The target is the copper chaperone PCu(A)C from Pseudoxanthomonas composti, or possibly one domain of it.

Target sequence: MRGPRSRHGIMMNLREDEAMCVTNLVRLSLLTLVLSACSGAPPSSAGVEVTDAWIRASPSPVLAGYLTLTQHGDRPDRLRAITSPRFGRIEMHQVSHEGGVMRMRALPEGVTLPPGERVRFAPGANHLMLFDAKPAVQAGETVPLTLRFEQAPPRTIQVAVRPAG

The binder is a nanobody of 121 residues, starting from this sequence: QVQLQESGGGVVGPGGSLRLACAFSGRTSSPYVMAWFRQTPGEERDFVAAITSSGGSTSYGDFVEGRFTITRDNAKNTVNLQMNFLKPEDTADYYCAAGFDDGDLADFGYWGQGTQVTVSS

The two are predicted to dock like this:
Amino acid sequence: MRGPRSRHGIMMNLREDEAMCVTNLVRLSLLTLVLSACSGAPPSSAGVEVTDAWIRASPSPVLAGYLTLTQHGDRPDRLRAITSPRFGRIEMHQVSHEGGVMRMRALPEGVTLPPGERVRFAPGANHLMLFDAKPAVQAGETVPLTLRFEQAPPRTIQVAVRPAG
Amino acid sequence: QVQLQESGGGVVGPGGSLRLACAFSGRTSSPYVMAWFRQTPGEERDFVAAITSSGGSTSYGDFVEGRFTITRDNAKNTVNLQMNFLKPEDTADYYCAAGFDDGDLADFGYWGQGTQVTVSS
Repeated sequence: MRGPRSRHGIMMNLREDEAMCVTNLVRLSLLTLVLSACSGAPPSSAGVEVTDAWIRASPSPVLAGYLTLTQHGDRPDRLRAITSPRFGRIEMHQVSHEGGVMRMRALPEGVTLPPGERVRFAPGANHLMLFDAKPAVQAGETVPLTLRFEQAPPRTIQVAVRPAG
Repeated sequence: QVQLQESGGGVVGPGGSLRLACAFSGRTSSPYVMAWFRQTPGEERDFVAAITSSGGSTSYGDFVEGRFTITRDNAKNTVNLQMNFLKPEDTADYYCAAGFDDGDLADFGYWGQGTQVTVSS
């Protein structure tokens, strides 16, 4: 049992208490201020982390795309839309396996980003479908995608295009 | 192994119609995308049309100009291309292609043998 007994460290106590009153208050205040200042660095707490983003090359103007979103904020958000100057439209598609059958459907209202949960668009799972590439998109390129959220400001990420096979 | 079988090609006059079909077999999962391409000898394949596994999202090559319609029949594991108002420049071999998202096989990793469409002027 660790916690309760360390609170009884007051036993050396006049030195600790008086030094802790003055020195520990100052040091504890500085440590607390430093920790508060460190925890008060908010741009990543804007709250959505994007990882594992990539696009699969295709011989057609219809491509699949993938990414992972993690809402690090305390409140849910929603990815409403994705746009790019390289595509006529981008759709989010949900994949489910019902009774051994894969089903895929569009999510025109986007996807909810619950606090602390990973929301994955990945091979064998949910997909981004990127339509009407212009000009054609080739493996080795990097393509800008702008993610538009319900709450957070828009974010543009640079996404690698990987070979089809 | 996945196999794609095209049918419905043939000879028609200008302004005529044909309906191409593509059936897939050899896998229990549906492809996430199926497409039609066409090719004339000595040229690269041109994209004609694509449809997602949901059946609600389609894309067409610019030359289609609203004349072709791609549809899916999930019960029969088929994709169809209705081709209307055919022109001599639509003469080509038409190929069905399918993409399965299983890691190593990318979009349109599987192709059929093709079916010939001839629009004689």

The site lies mostly on strands, which carry the target's methionines M102, M104 and M129, along with V62, L63, A64 and F131. Around them are the charged R56, E91, R103 and D132 and a loop from S58 to P61. Numbering is sequential along each chain, without antibody conventions.

The structures and the effect of every mutation are computed predictions, not measurements. Each variant is built on the best design so far, the baseline, and compared with it.

## Variant 1: positions 53 and 57

Two CDR2 serines change, S to G at position 53 and S to P at position 57. S53 only grazes the target's M102 and M104, while S57 hydrogen-bonds to its E91 and rests on F131. The variant scores far below the baseline and has no reliable pose. Proline removes a hydroxyl, and both mutations could alter the loop's shape.

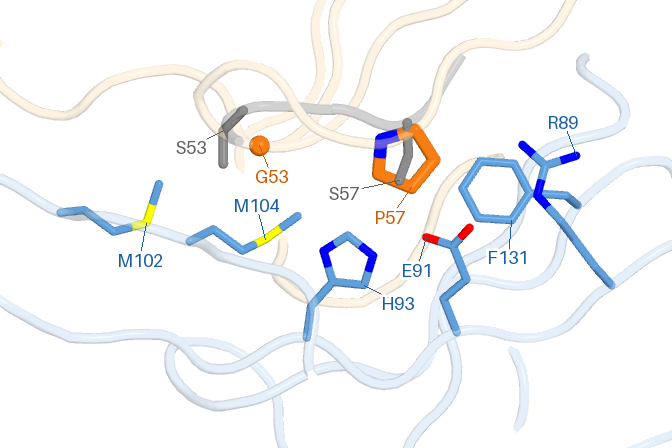
S to G at position 53 and S to P at position 57, overlaid on the earlier pose, with old side chains gray, new ones orange and target residues, including E91, M104 and F131, blue. Here and below, any dashes link polar atoms that lie close in one sampled model; the discussion ignores those that don't recur across predictions.

## Variant 2: position 101

In CDR3 comes D to E at position 101. The aspartate forms a salt bridge with the target's R56 and hydrogen bonds to Y66, H127 and the G124 backbone. This variant is expected to be a weaker binder, and its placement is uncertain. The charge is unchanged, so the extra length probably fits this polar cluster poorly.

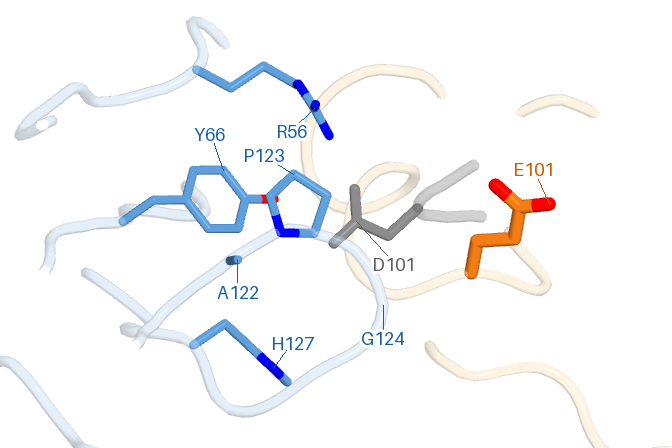
D to E at position 101, with the target's R56, Y66, G124 and H127.

## Variant 3: positions 30 and 32

CDR1 takes S to E at position 30 and Y to Q at position 32. The serine brushes the target's M102, and the tyrosine lies against A64, M104 and M129. The pair scores above the baseline and is carried forward. E30 gains a salt bridge to the target's R103, while Q32 keeps only the M104 contact. The charge pair and the slimmer side chain may both help.

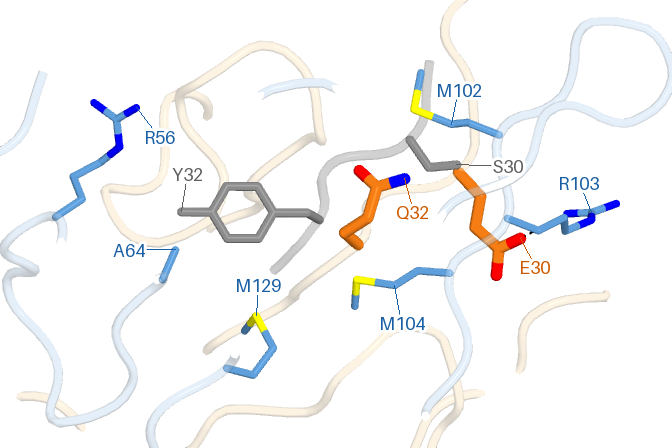
S to E at position 30 and Y to Q at position 32, with the target's M102, R103, M104 and M129.

## Variant 4: positions 57 and 108

Here we have S to R at position 57 and, in CDR3, F to W at position 108. The serine bonds to the target's E91, and the phenylalanine leans on its P59. A much weaker binder is expected, with no dependable pose. Arginine could in principle pair with E91, but either larger side chain may lack room.

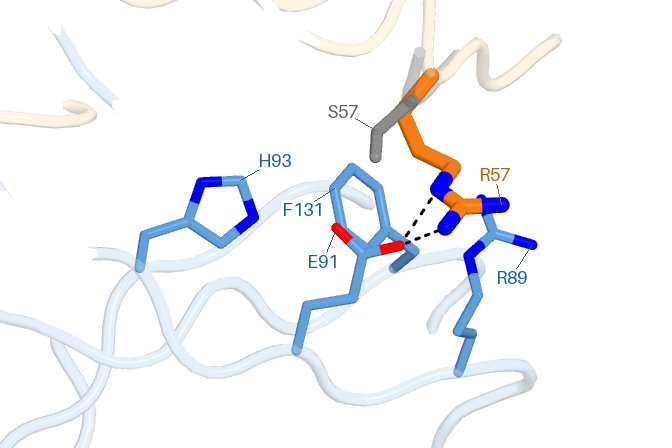
S to R at position 57, with the target's R89, E91, H93 and F131.

## Variant 5: positions 32 and 53

Q to Y at position 32 is paired with S to W at position 53. The glutamine packs against the target's M104, which the serine only skims. The result scores below the baseline. Y32 regains the target's M129, but W53 finds no lasting partner, and the binder's L105 and A106 lose packing. The added bulk may unsettle CDR3.

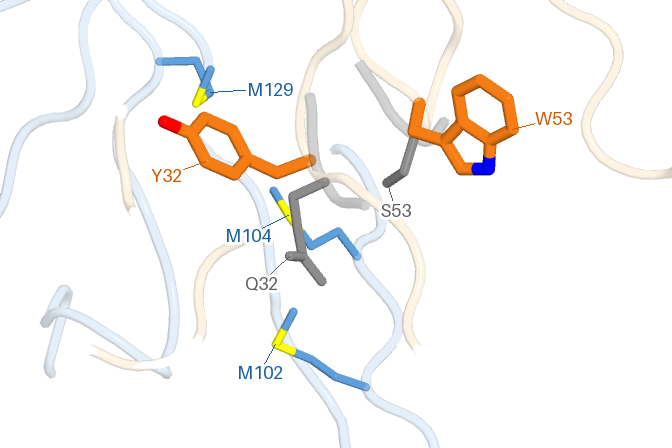
Q to Y at position 32 and S to W at position 53, with the target's M102, M104 and M129.

## Variant 6: positions 57 and 105

The mutations are S to D at position 57, the partner of the target's E91, and L to I at position 105, where the CDR3 leucine touches the target's A64, H127 and M129. This scores far below the baseline, and no clear pose emerges. Aspartate would put a negative charge beside E91, and isoleucine's earlier branch may also fit badly.

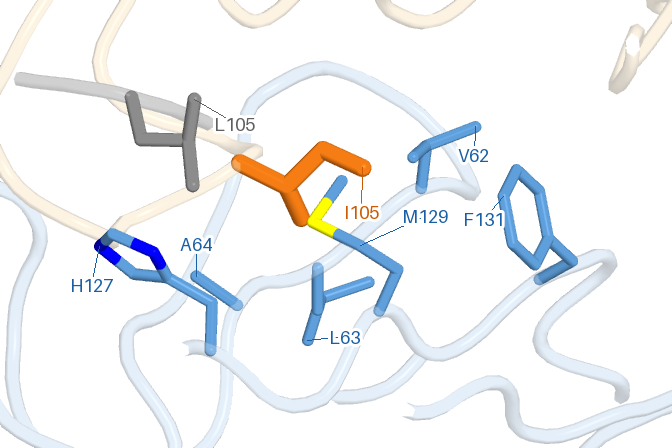
L to I at position 105, overlaid on the earlier pose, with the target's A64, H127 and M129.

## Variant 7: position 57

S to L at position 57 alone replaces the serine lying against the target's E91 and F131. The variant is expected to be a far weaker binder and cannot be placed with confidence. Leucine might suit the aromatic ring, but it is bulkier and offers the carboxylate no hydrogen bond. This time the loss belongs to position 57.

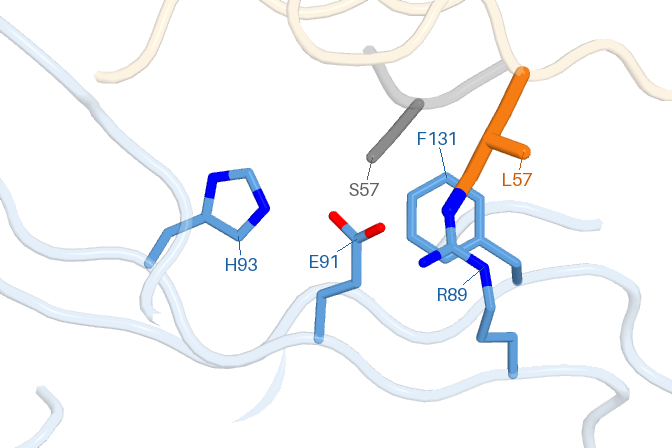
S to L at position 57, with the target's E91, H93 and F131.

## Variant 8: position 108

F to N at position 108 removes the ring resting on the target's P59. The variant scores above the baseline and takes its place. N108 has no consistent target contact, but the binder's D102 now meets the target's Y66 and P123, while its L105 loses H127 and M129. The gain may come from CDR3 resettling, though the contacts do not clearly explain it.

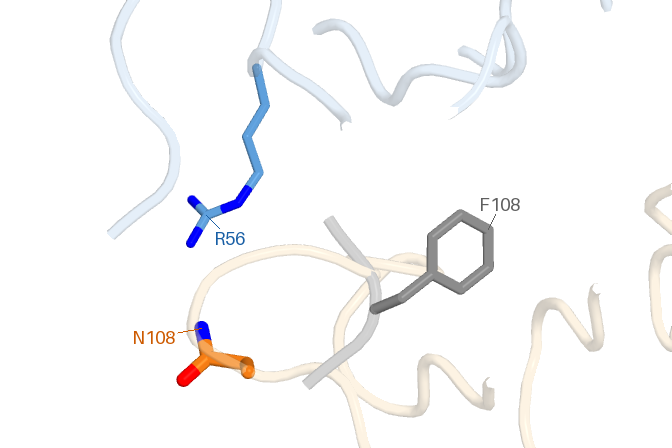
F to N at position 108, with the old binder overlaid on the new pose and the target's R56 drawn.

## Variant 9: positions 106 and 107

CDR3 receives A to L at position 106 and D to N at position 107. The alanine sits loosely by the target's A57, P59 and A164, and the aspartate touches A164 and bonds to the G165 backbone. The pair scores far below the baseline. The pose shifts, with L106 against the target's P59 and N107 bonded to the A164 backbone. Losing the charge may matter, but the two effects cannot be separated.

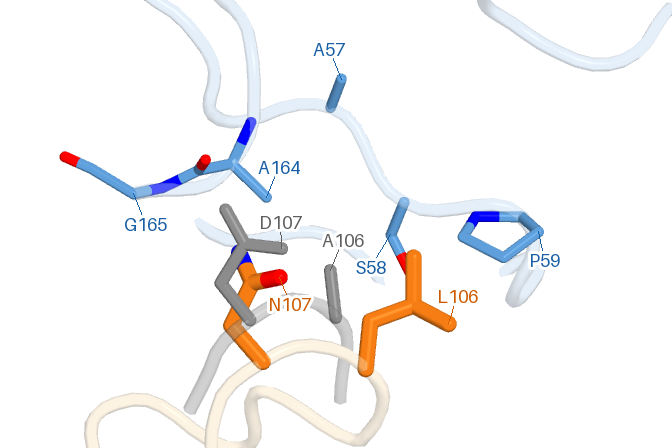
A to L at position 106 and D to N at position 107, with the target's P59, A164 and G165.

## Variant 10: positions 106 and 108

Now A to L at position 106 comes with N to F at position 108, and neither old residue has a firm hold on the target. This is expected to be a stronger binder and becomes the baseline. In a shifted pose, L106 packs against the target's V62, L63, A64 and M129, its backbone bonded to S58, and F108 returns to P59.

Only the leucine distinguishes this sequence from variant 3, so in that background it earns the credit, probably by filling a hydrophobic patch. Its different showing in variant 9 suggests that it depends on its neighbors.

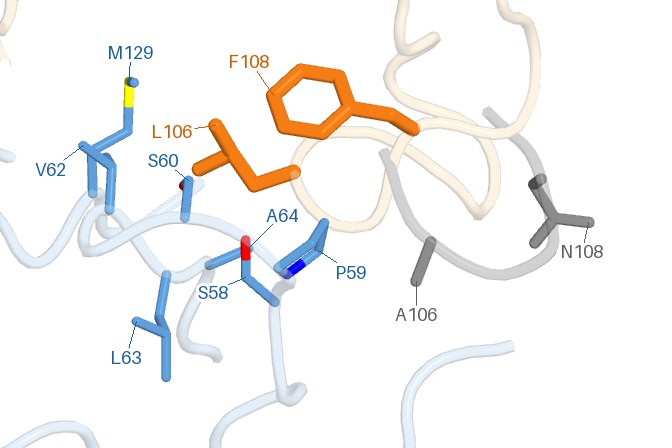
A to L at position 106 and N to F at position 108, with the old binder overlaid on the new pose, beside the target's P59, V62, L63, A64 and M129.

## Variant 11: position 32

Q to V at position 32 replaces the glutamine touching the target's M104. It scores far below the baseline. Valine still reaches M104, but the binder's T52 loses the target's M104 and M129, and S53 loses a hydrogen bond to the M104 backbone. A short, branched side chain here seems to change how CDR2 sits.

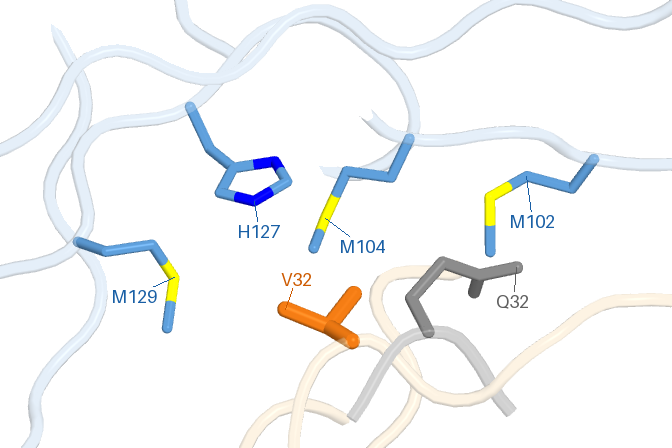
Q to V at position 32, with the target's M102, M104, H127 and M129.

## Variant 12: positions 105 and 108

L to W at position 105 accompanies F to M at position 108. The leucine contacts the target's M104 and H127, and the phenylalanine its P59. The prediction is for a much weaker binder, without a trustworthy pose. Tryptophan may be too large for the leucine's space, although the methionine could share the blame.

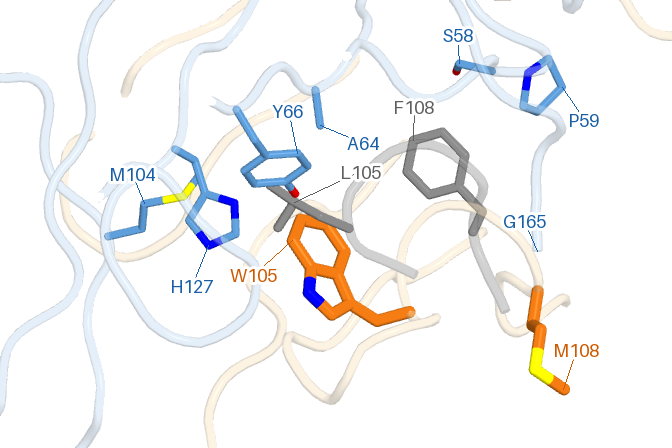
L to W at position 105 and F to M at position 108, overlaid on the earlier pose, with the target's P59, M104 and H127.

## Variant 13: positions 57 and 103

This variant combines S to T at position 57, opposite the target's E91, with G to L at position 103, where the CDR3 backbone bonds to the target's R56. It scores far below the baseline, and the pose is unresolved. Threonine keeps a hydroxyl but adds a methyl that may crowd it, while leucine may forbid a turn that glycine allows.

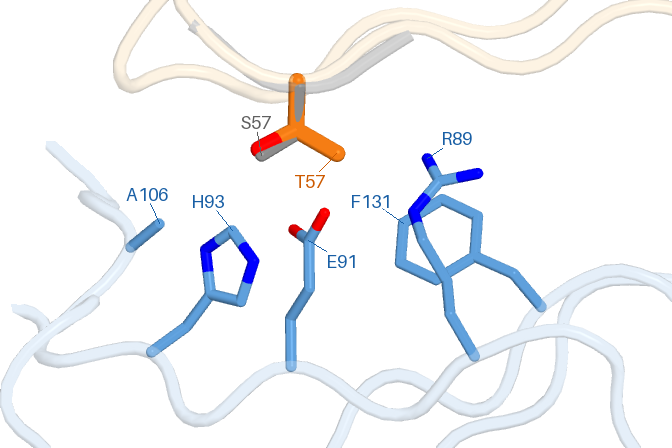
S to T at position 57, overlaid on the earlier pose, with the target's E91, H93 and F131.

## Variant 14: positions 52 and 54

CDR2 takes T to D at position 52 and S to D at position 54. The threonine lies on the target's M104 and M129, while the serine bonds to the M104 backbone and touches R105. A far weaker binder is expected, with no convincing pose. Burying a carboxylate against methionines is probably costly, whatever R105 might offer in return.

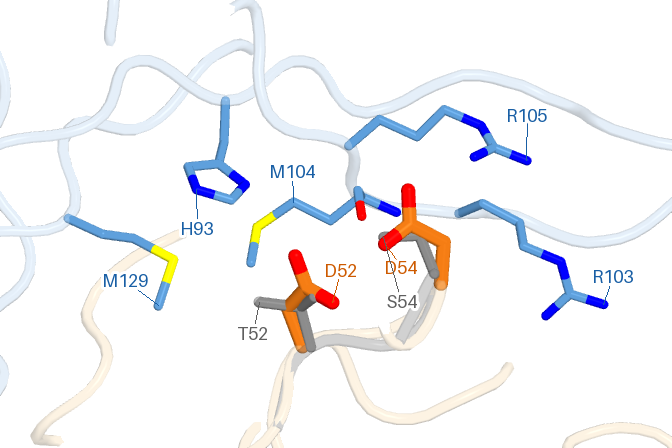
T to D at position 52 and S to D at position 54, overlaid on the earlier pose, with the target's M104, R105 and M129.

## Variant 15: positions 54 and 101

S to M at position 54, beside the target's M104 and R105, is joined by D to A at position 101. By now the aspartate has no salt bridge, but it touches the target's V95 and H127 and shares a backbone hydrogen bond with G124. The variant scores above the baseline and is kept.

M54 packs along the target's M104 and R105, and A101 meets M102 while keeping the backbone bond. The binder's S29 and Q32 also gain bonds to the M102 backbone. More nonpolar contact with the methionines is a plausible reason, though neither mutation is tested alone.

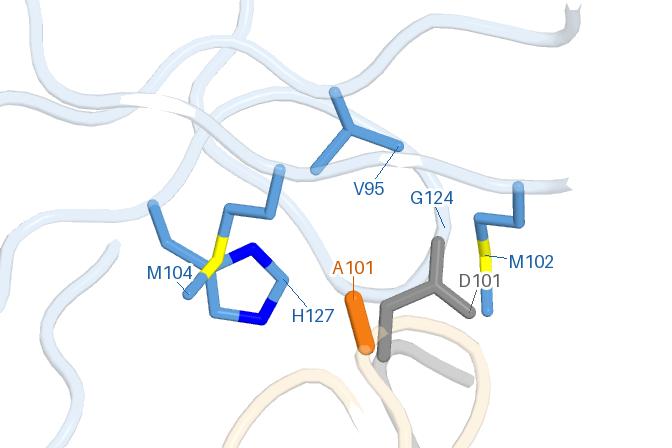
D to A at position 101, with the target's V95, M102, G124 and H127.

## Variant 16: positions 59 and 106

The mutations are S to Y at position 59, whose CDR2 serine bonds to the target's D132, and L to V at position 106, on the patch from the target's V62 to A64 and M129. This scores below the baseline. Y59 keeps the bond and adds packing on the target's P61, V62 and F131, but V106 falls short of M129. That loss may outweigh the new contacts, or the tyrosine may itself fit poorly.

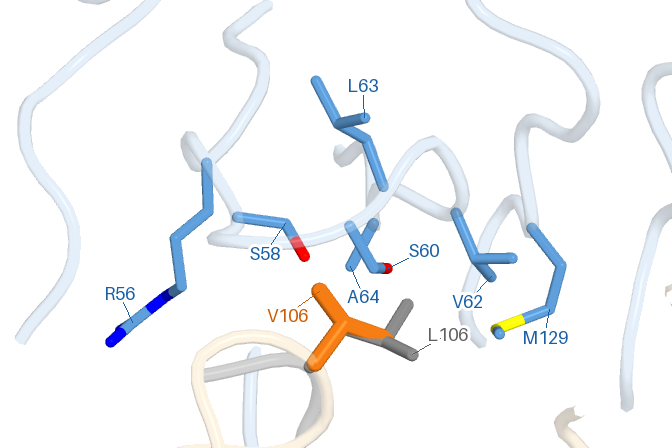
L to V at position 106, with the target's V62, L63, A64 and M129.

## Variant 17: position 32

Q to Y at position 32 is now made alone. The glutamine bonds to the target's M102 backbone and packs on M102 and M104. The variant is expected to be a much weaker binder. Tyrosine retains only M104, and the binder's S29 and F100 also lose M102. Glutamine's slender shape and amide appear to support this cluster of contacts.

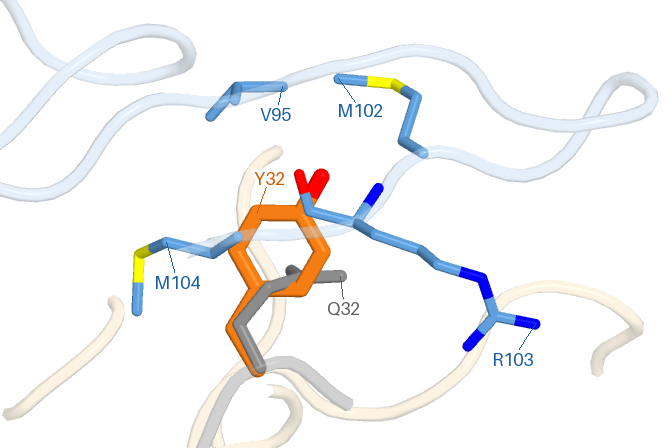
Q to Y at position 32, with the target's M102, R103 and M104.

## Variant 18: position 102

D to K at position 102 reverses the charge of a CDR3 residue touching the target's M102. It scores far below the baseline and yields no reliable pose. Lysine may disturb the loop or be repelled by the target's arginines, but the lone packing contact does not explain so large a loss.

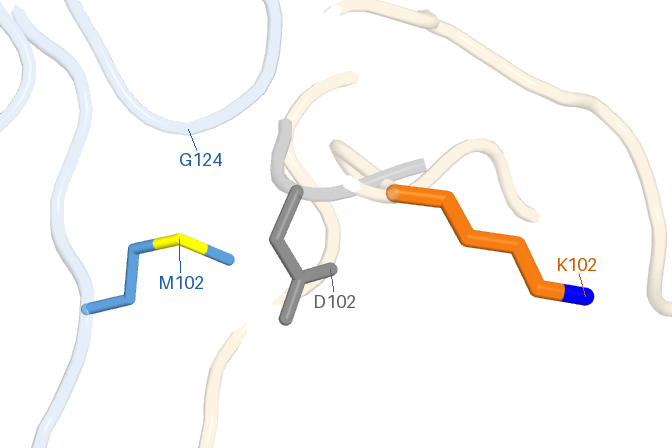
D to K at position 102, overlaid on the earlier pose, with the target's M102 and G124.

## The resulting design

The best design is variant 15, which scores far above the start and has a confidently predicted interface. It differs from the start by carrying E30, Q32, M54, A101 and L106.

Final sequence: QVQLQESGGGVVGPGGSLRLACAFSGRTSEPQVMAWFRQTPGEERDFVAAITSMGGSTSYGDFVEGRFTITRDNAKNTVNLQMNFLKPEDTADYYCAAGFADGDLLDFGYWGQGTQVTVSS

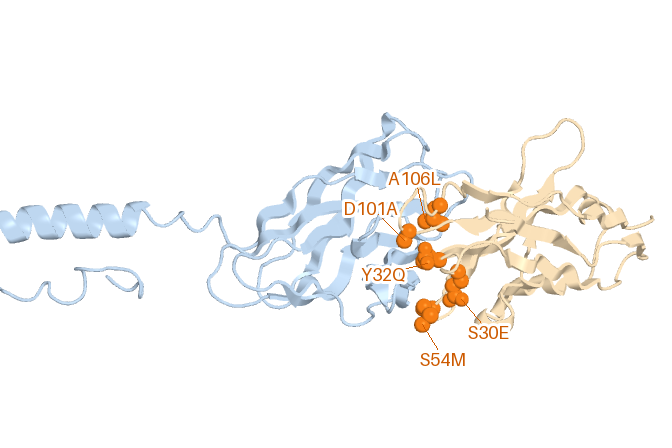
The final complex, with the target pale blue, the binder pale orange and side chains that differ from the start as orange spheres.

The predictions favor a binder that covers the target's methionines with mostly medium-sized, uncharged side chains. Leucine at position 106 fills the patch of V62, L63, A64 and M129, while the binder's T52, M54, A101 and L105 cover the methionines alongside. Glutamine at position 32 both packs there and bonds to the target's backbone. The binder's F37, F47 and F108 rest on the target's loop from P59 to P61, although the ring at 108 proved dispensable in one background.

Around this center, the favored design has matched polar partners: binder E30 with target R103, D104 with R56, S59 with D132 and S57 with E91. Serine looks worth keeping at position 57, since every variant replacing it scores far lower, though only leucine is tested alone.

The clearest things to avoid are valine or tyrosine at binder position 32, leucine at 57 and lysine at 102. Paired mutations also argue, less directly, against tryptophan at 53 or 105, aspartates at 52 and 54, shortening L106, and replacing G103 or D107.